# Antibody swaps against a DUF1636 domain-containing protein

Target, from Alphaproteobacteria: MTAACMQGCTRSVALSVRAPGKMAYLFGETGIADVVDIVTFIEMYSASPDGDLADARPLGQLRFKAIARIPA

Starting antibody Fv, with each chain numbered sequentially: VH: QVQLQQSGAELVRPGTSVKVSCKASGYDITDYNHQWIKQRPGQGLEWIGVIILVMRDEDYNANFKGKATLTADKSSSIVYMQLSSLTSDDSAVYFCARIMGPAARYLGYWGQGTTLTVSS VL: DVVMTQTPLSLPVSLGDQASISCSSSQSLLDDNGNNKLHWYLQKPGQSPKLLIYKASNRASGVPDRFSGSGSGTYFTLKISRVEAEDLGVYFCSQSLRPPLTFGGGTKLEIK

Modelled complex:
Amino acid sequence: MTAACMQGCTRSVALSVRAPGKMAYLFGETGIADVVDIVTFIEMYSASPDGDLADARPLGQLRFKAIARIPA
Amino acid sequence: QVQLQQSGAELVRPGTSVKVSCKASGYDITDYNHQWIKQRPGQGLEWIGVIILVMRDEDYNANFKGKATLTADKSSSIVYMQLSSLTSDDSAVYFCARIMGPAARYLGYWGQGTTLTVSS
Amino acid sequence: DVVMTQTPLSLPVSLGDQASISCSSSQSLLDDNGNNKLHWYLQKPGQSPKLLIYKASNRASGVPDRFSGSGSGTYFTLKISRVEAEDLGVYFCSQSLRPPLTFGGGTKLEIK
């Protein structure tokens, strides 16, 4: 699993999360206020066999920042 | 050209339901969040909620939980808002709007509005 | 909820005047990235709102440079340097930092 900030996690940045054989996710406008929700996302994503998170409600405000889901 | 074309005015009785459509053109609706805004005559704007198609989710203003239901039909490129158990307080103009860009939370594109009149 | 307070409620002007509209918020609108999540819309009579200014000071595409936004945190101003007839209508500020999205009560810009 790879999670990467395209500019820096404390500015208007994109967050990309991917792993082989799993759904990839891209988020924008993330910052320090999102750290708890990002940790939650990583835990759910790691536990998901295909990476497809059917229920996004635990992600709080991070779900409003989703840009894309990209099938494996 | 991004366009949002809403369904026409509705005159309905109290206690019924109505479903307002918002036909999108010029983009793929799954790439952007869509929001709904209420405006009563001579009054300000009130946010109803957002449909978050990327995450297959919706979120609502607490004032509209149980009142409004947001859905979409990706194949026809339409987002919908259903209002239930209508009362005279629901008489208003309703706008659909799309965020300006991905992850933006300001509304760059607005439908023309749909007037709902609830009369007994 | 973030409360948005807009003044004045009505702003009568002559064409060519400068106009100034204020918007305050019950909470800071500055995000972690240094952006103020405060936006301005204009609703002309019989029309839907249209985006004028986003993130406090950025003009939306096609918005004339006589419109300028300023401010940070909890207090923001929209200025129109020379009012034209097409500028008449109701101006709304809006915050997008925290759901529910909330709007100011509106300022009606009108002739005399």

All structures and binding effects described here are computed predictions, not measurements.

## Heavy-chain D57Q and R105D

Heavy-chain D57 forms a salt bridge with target R63, while R105 sits near the like-charged target K65. What happens when both charges change?

Predicted affinity is essentially unchanged, so the starting design remains the current lead. Q57 hydrogen-bonds to R63, perhaps replacing the salt bridge, and D105 makes no lasting contact.

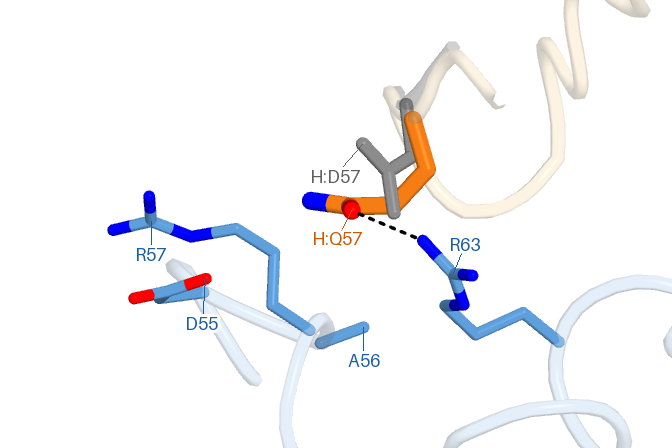
Heavy-chain D57Q near target A56 and R63, with the old side chain gray, the new one orange and target residues blue. Only one of the repeated predictions is pictured each time, with dashes for its possible hydrogen bonds; the text goes by what most predictions agree on, which may be fewer bonds.

## Light-chain P99Y

Light-chain P99, in CDR-L3, rests against target Q61 and F64. How does tyrosine compare?

Predicted affinity increases greatly, and this variant becomes the current lead. Y99 still touches F64, and its backbone hydrogen-bonds to Q61. Proline lacks a backbone NH, so replacing it may allow that bond.

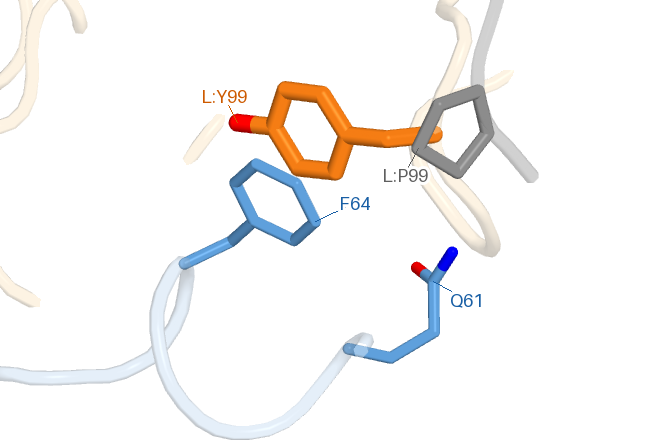
Light-chain P99Y beside target Q61 and F64.

## Light-chain R98N

In the current lead, light-chain R98 lies against target Q61. What does a shorter, neutral side chain do?

The predicted effect is negative. N98 only grazes Q61, suggesting that arginine's reach matters.

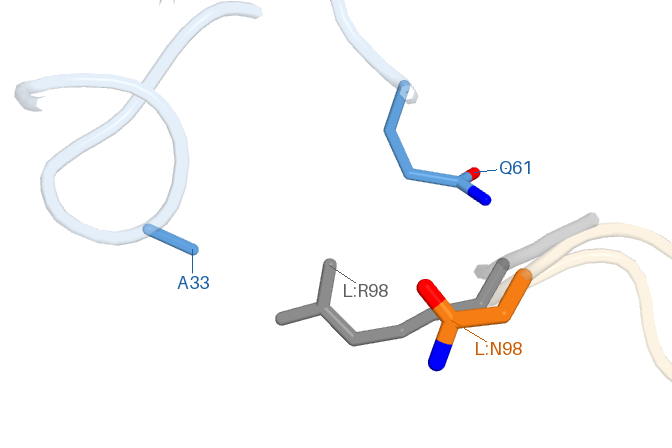
Light-chain R98N with target A33 and Q61.

## Light-chain G34Y, R98H and Y99F

Light-chain G34 has no stable partner, R98 touches target Q61, and Y99 engages Q61 and F64. How do these swaps combine?

The variant is a much poorer predicted binder. Y34 and H98 make no lasting contact, and F99 touches Q61 and F64 without the backbone hydrogen bond. A looser hold on Q61 is a plausible cause.

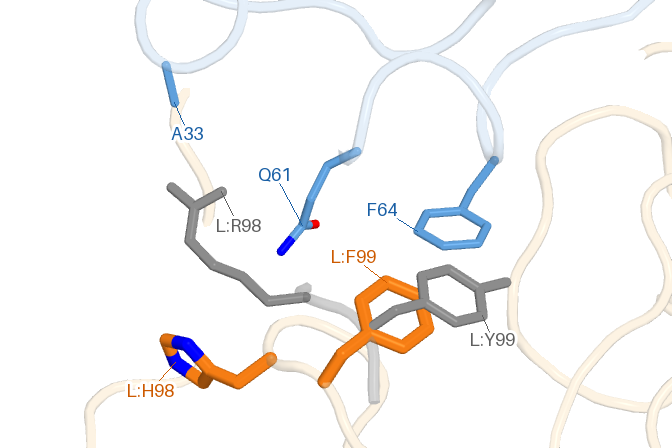
Light-chain Y99F and R98H near target Q61 and F64.

## Heavy-chain M55R and D57E, light-chain Y99F

Heavy-chain M55 nestles against target Y25, A56 and A66, D57 pairs with target R63, and light-chain Y99 meets Q61 and F64. What follows from replacing all three?

Predicted affinity decreases sharply, and the antibody cannot be placed reliably. Arginine may suit M55's largely nonpolar surroundings poorly, but no swap is isolated.

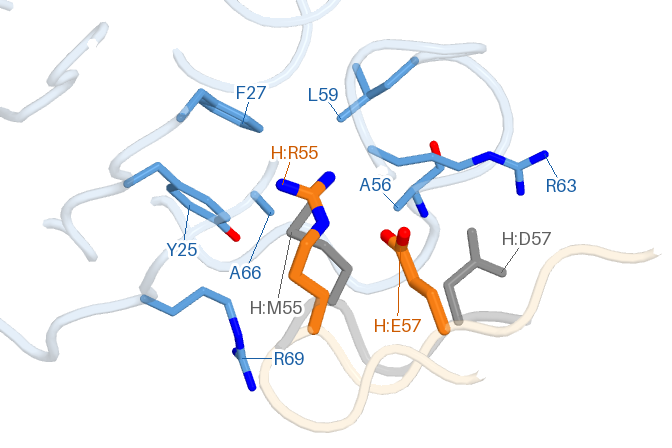
Heavy-chain M55R and D57E, laid onto the earlier design's pose, near target Y25, A56, R63 and A66.

## Heavy-chain V54K, D57E and A103G

Heavy-chain V54 contacts target I67, A68 and R69, D57 pairs with R63, and A103 touches I67. What is the effect here?

This variant is expected to be a far weaker binder, with no trustworthy binding arrangement. Lysine would bring charge to a nonpolar patch and glycine would remove contact surface; either could contribute.

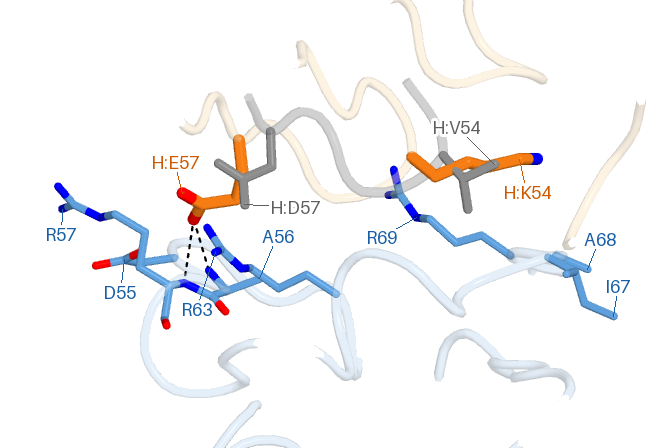
Heavy-chain D57E and V54K near target R63, I67, A68 and R69.

## Heavy-chain R56Y and P102Q, light-chain D32S

Heavy-chain R56 forms a salt bridge with target D52, and P102 touches target I67. Light-chain D32 hydrogen-bonds to the backbone of target I32 and A33. How does the variant fare?

The predicted effect is strongly negative, and its placement is uncertain. Tyrosine cannot keep the salt bridge, one possible cause among several.

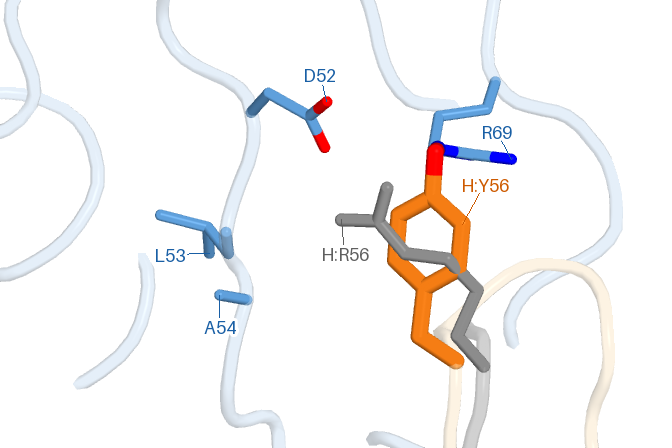
Heavy-chain R56Y near target D52, L53 and R69.

## Heavy-chain I52F, light-chain G34Y and R98N

Heavy-chain I52 sits against target R63 and F64. Light-chain G34 has no regular contact, and R98 meets target Q61. What do these swaps bring?

Together they are expected to hurt badly, and no reliable complex emerges. R98N is already unfavorable alone, and phenylalanine may crowd the target helix.

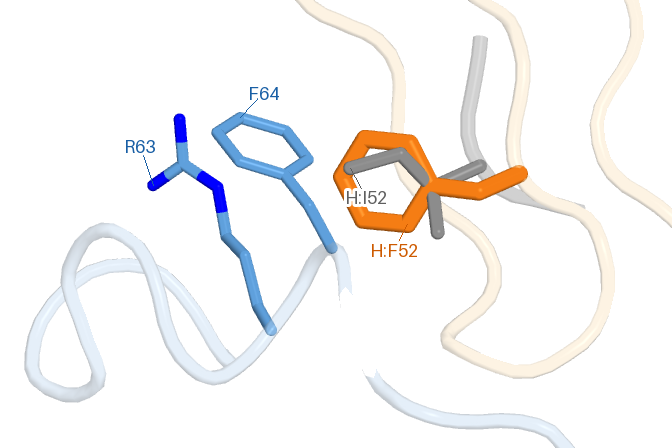
Heavy-chain I52F beside target R63 and F64.

## Heavy-chain D31K, V54I and R105S

Heavy-chain D31 has no stable partner, and V54 lies along target I67 to R69. R105 now pairs with target E29 but also neighbors K65. Which way does this combination go?

Predicted affinity increases, and all three swaps enter the current lead. I54 adds contact with target A66 and keeps the backbone hydrogen bond to R69, while K31 and S105 make no lasting contact. Fuller nonpolar packing or less repulsion from K65 could explain the gain.

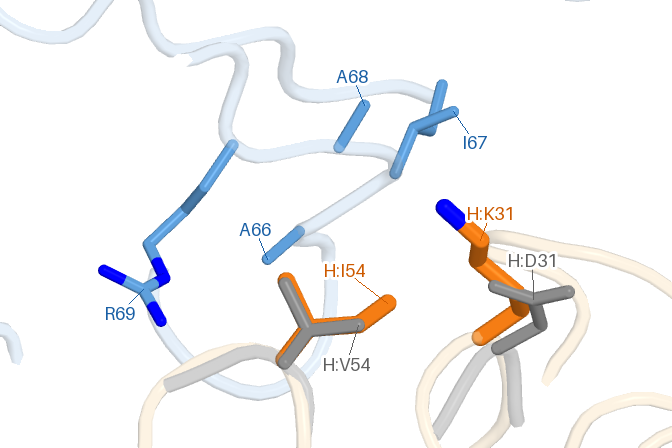
Heavy-chain V54I and D31K, with target A66, I67, A68 and R69.

## Light-chain N58G

Light-chain N58, in CDR-L2, does not consistently touch the target. Does its side chain matter?

The predicted effect is neutral, and the current lead stays. G58 is equally uninvolved.

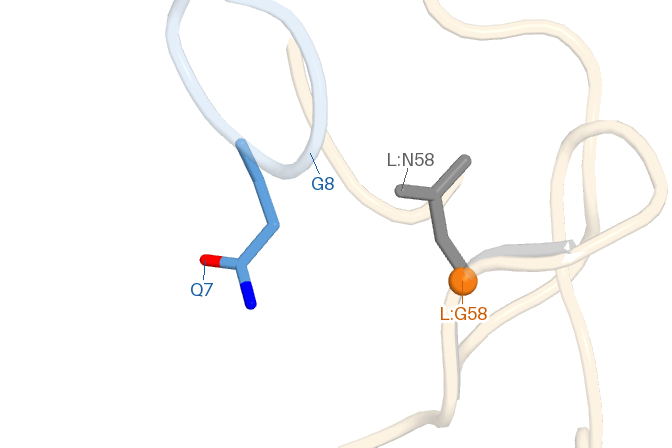
Light-chain N58G with target Q7 and G8.

## Light-chain N33S, N35Y and R98S

Light-chain N33 touches target V13 and hydrogen-bonds to R11 and the T30 backbone. N35 has no regular partner, and R98 meets target Q61. What changes?

The variant is a poorer predicted binder. S33 bonds to the backbone of R11 and S12 but loses T30, Y35 reaches R11, and S98 scarcely meets Q61. The new contacts apparently do not repay the losses.

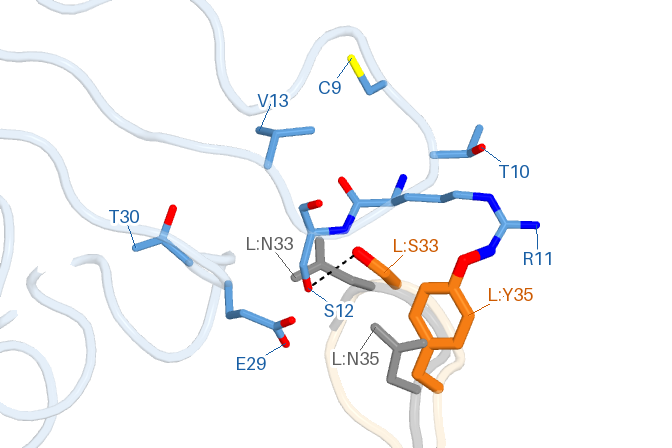
Light-chain N33S and N35Y near target R11, S12, V13 and T30.

## Heavy-chain R56H, D59L and G101I

Heavy-chain R56 and D59 form salt bridges with target D52 and R63, respectively, while G101 has no lasting contact. What results from swapping them together?

Predicted affinity decreases steeply, leaving no dependable placement. Losing both charge pairs is a likely reason, though bulk at position 101 could also disturb CDR-H3.

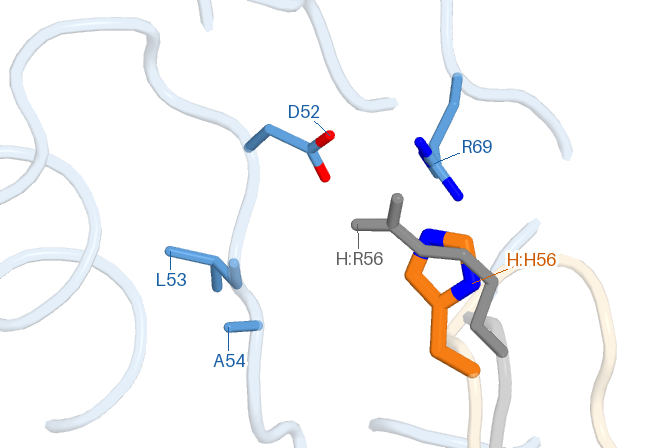
Heavy-chain R56H near target D52, L53 and R69.

## Heavy-chain M55L, light-chain D32H and G34Y

Heavy-chain M55 touches target Y25, A56 and A66. Light-chain D32 bonds to the backbone of target I32 and A33, and G34 brushes target R11. How does this set compare?

Predicted affinity holds level, and the swaps are not kept. L55 retains methionine's partners and adds R63, H32 touches I32 and A33 without hydrogen bonds, and Y34 has no stable partner. Leucine seems to fit, although opposing effects may cancel.

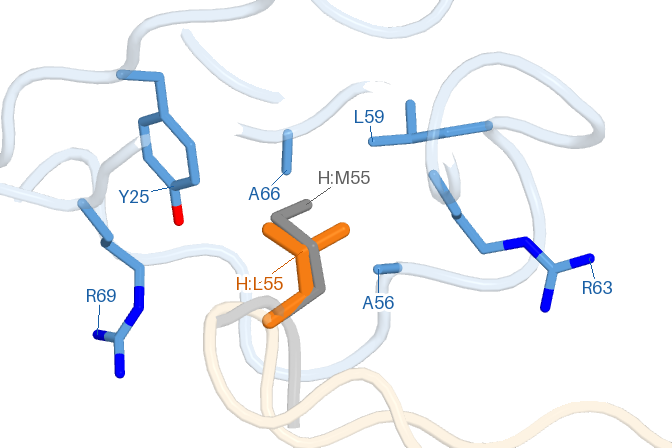
Heavy-chain M55L among target Y25, A56, R63 and A66.

## Light-chain G34Y, R98N and Y99I

Light-chain G34 skims target R11, R98 touches Q61, and Y99 engages Q61 and F64. What happens with isoleucine at 99 alongside the other two swaps?

The variant is expected to be a weaker binder. I99 keeps both partners and the backbone hydrogen bond, so that bond does not require tyrosine. Y34 makes no lasting contact and N98 hardly reaches Q61; R98N alone might account for the decline.

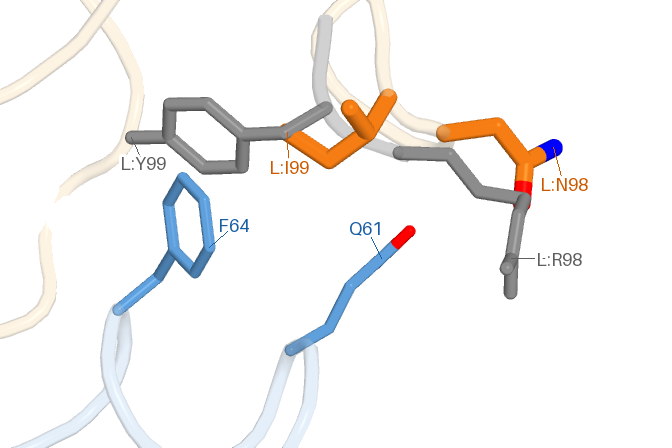
Light-chain Y99I and R98N near target Q61 and F64.

## Heavy-chain L53P and I99D

Neither heavy-chain L53, in CDR-H2, nor I99, in CDR-H3, regularly touches the target. What do proline and aspartate do here?

The pair is expected to help, and both join the current lead. P53 just brushes target R69, and D99 has no stable target partner. The contacts do not explain the gain; an effect on loop shape is possible.

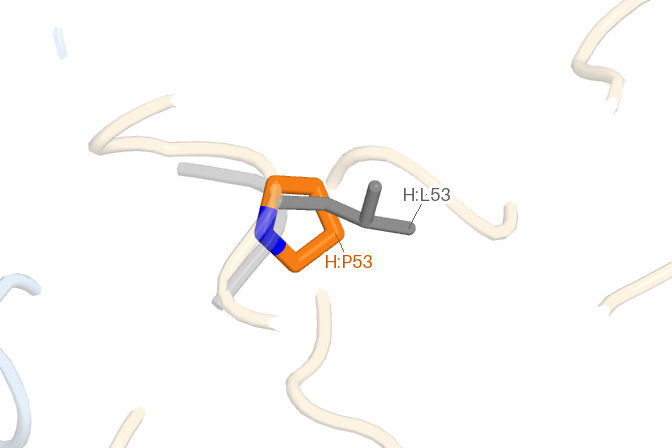
Heavy-chain L53P, with no target residue close enough to be drawn.

## Heavy-chain D57Q

Heavy-chain D57 still pairs with target R63. What does glutamine do on its own?

Predicted affinity stays about the same, so D57 remains. Q57 hydrogen-bonds to R63 and touches target A56 and R57, which apparently offsets the lost charge.

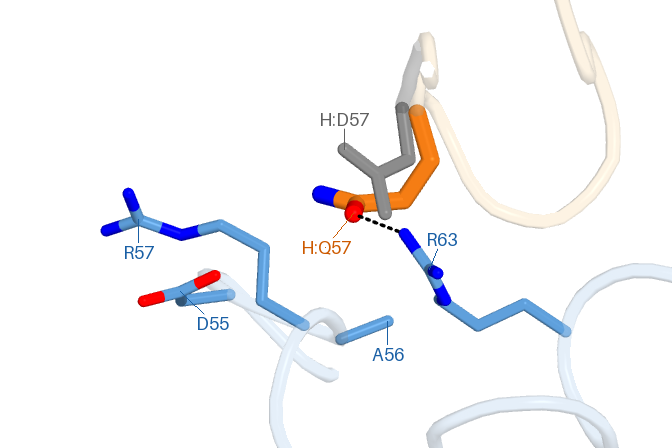
Heavy-chain D57Q near target A56, R57 and R63.

## Heavy-chain D57Y, light-chain G34N

Heavy-chain D57 holds its salt bridge to target R63, and light-chain G34 grazes target T10. How do tyrosine and asparagine fare?

The predicted effect is strongly negative. Y57 makes much the same contacts as glutamine, N34 has no lasting partner, and heavy-chain D59 loses its packing against R63. The ring may crowd this site, but the contacts do not settle the cause.

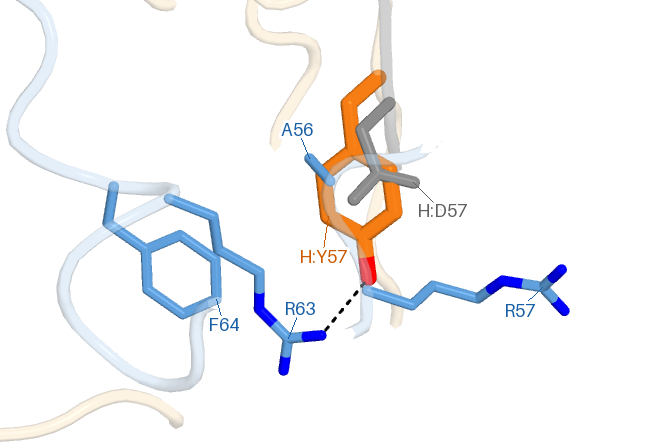
Heavy-chain D57Y near target A56, R57, R63 and F64.

## Light-chain K55E

Light-chain K55 forms a salt bridge with target E29. What does reversing its charge do?

There is little change in predicted affinity, and K55 stays. E55 sits near the like-charged E29, suggesting that this bridge contributes little, perhaps because light-chain K37 also pairs with E29.

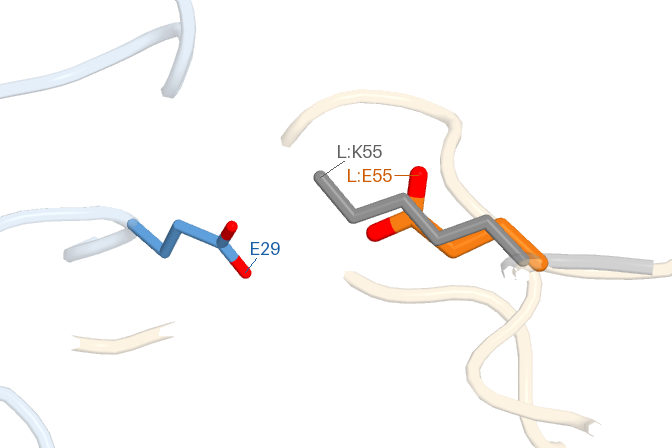
Light-chain K55E beside target E29.

## What this target wants

The best design carries light-chain P99Y and heavy-chain D31K, L53P, V54I, I99D and R105S. It is expected to be a far stronger binder than the start, with a confidently modelled interface.

Final sequence: VH: QVQLQQSGAELVRPGTSVKVSCKASGYDITKYNHQWIKQRPGQGLEWIGVIIPIMRDEDYNANFKGKATLTADKSSSIVYMQLSSLTSDDSAVYFCARDMGPAASYLGYWGQGTTLTVSS VL: DVVMTQTPLSLPVSLGDQASISCSSSQSLLDDNGNNKLHWYLQKPGQSPKLLIYKASNRASGVPDRFSGSGSGTYFTLKISRVEAEDLGVYFCSQSLRYPLTFGGGTKLEIK

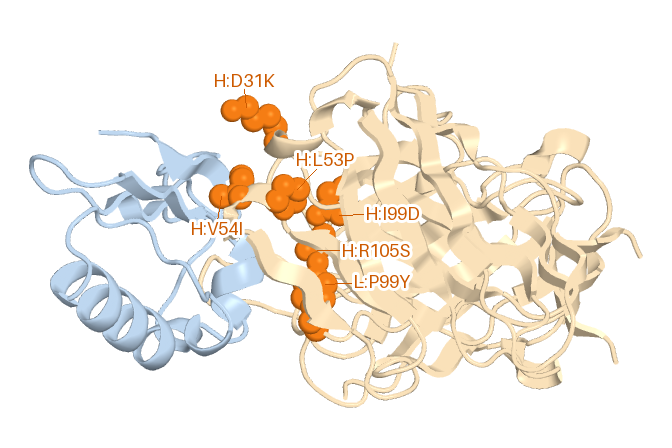
The final complex, with the target pale blue, the binder pale orange and side chains that differ from the start as orange spheres.

The predictions favor a firm hold on target Q61 and F64. The clearest evidence supports tyrosine over proline at light-chain 99, with a backbone hydrogen bond to Q61, and arginine's long side chain at light-chain 98. Light-chain D32 and N33 add bonds to the target backbone from T30 to A33, though neither is tested alone.

In CDR-H2, the predictions favor aliphatic side chains: heavy-chain I52 against target R63 and F64, I54 along A66 to A68, and methionine or perhaps leucine at 55 against Y25. Around them, heavy-chain R56 pairs with target D52, and D59 with R63. Heavy-chain 57 accepts aspartate or glutamine.

They disfavor shortening light-chain R98. They also argue against positive charge at heavy-chain 54 or 55, aromatic rings at 52 or 57, and loss of the salt bridges at 56 and 59, although these warnings come only from combined swaps.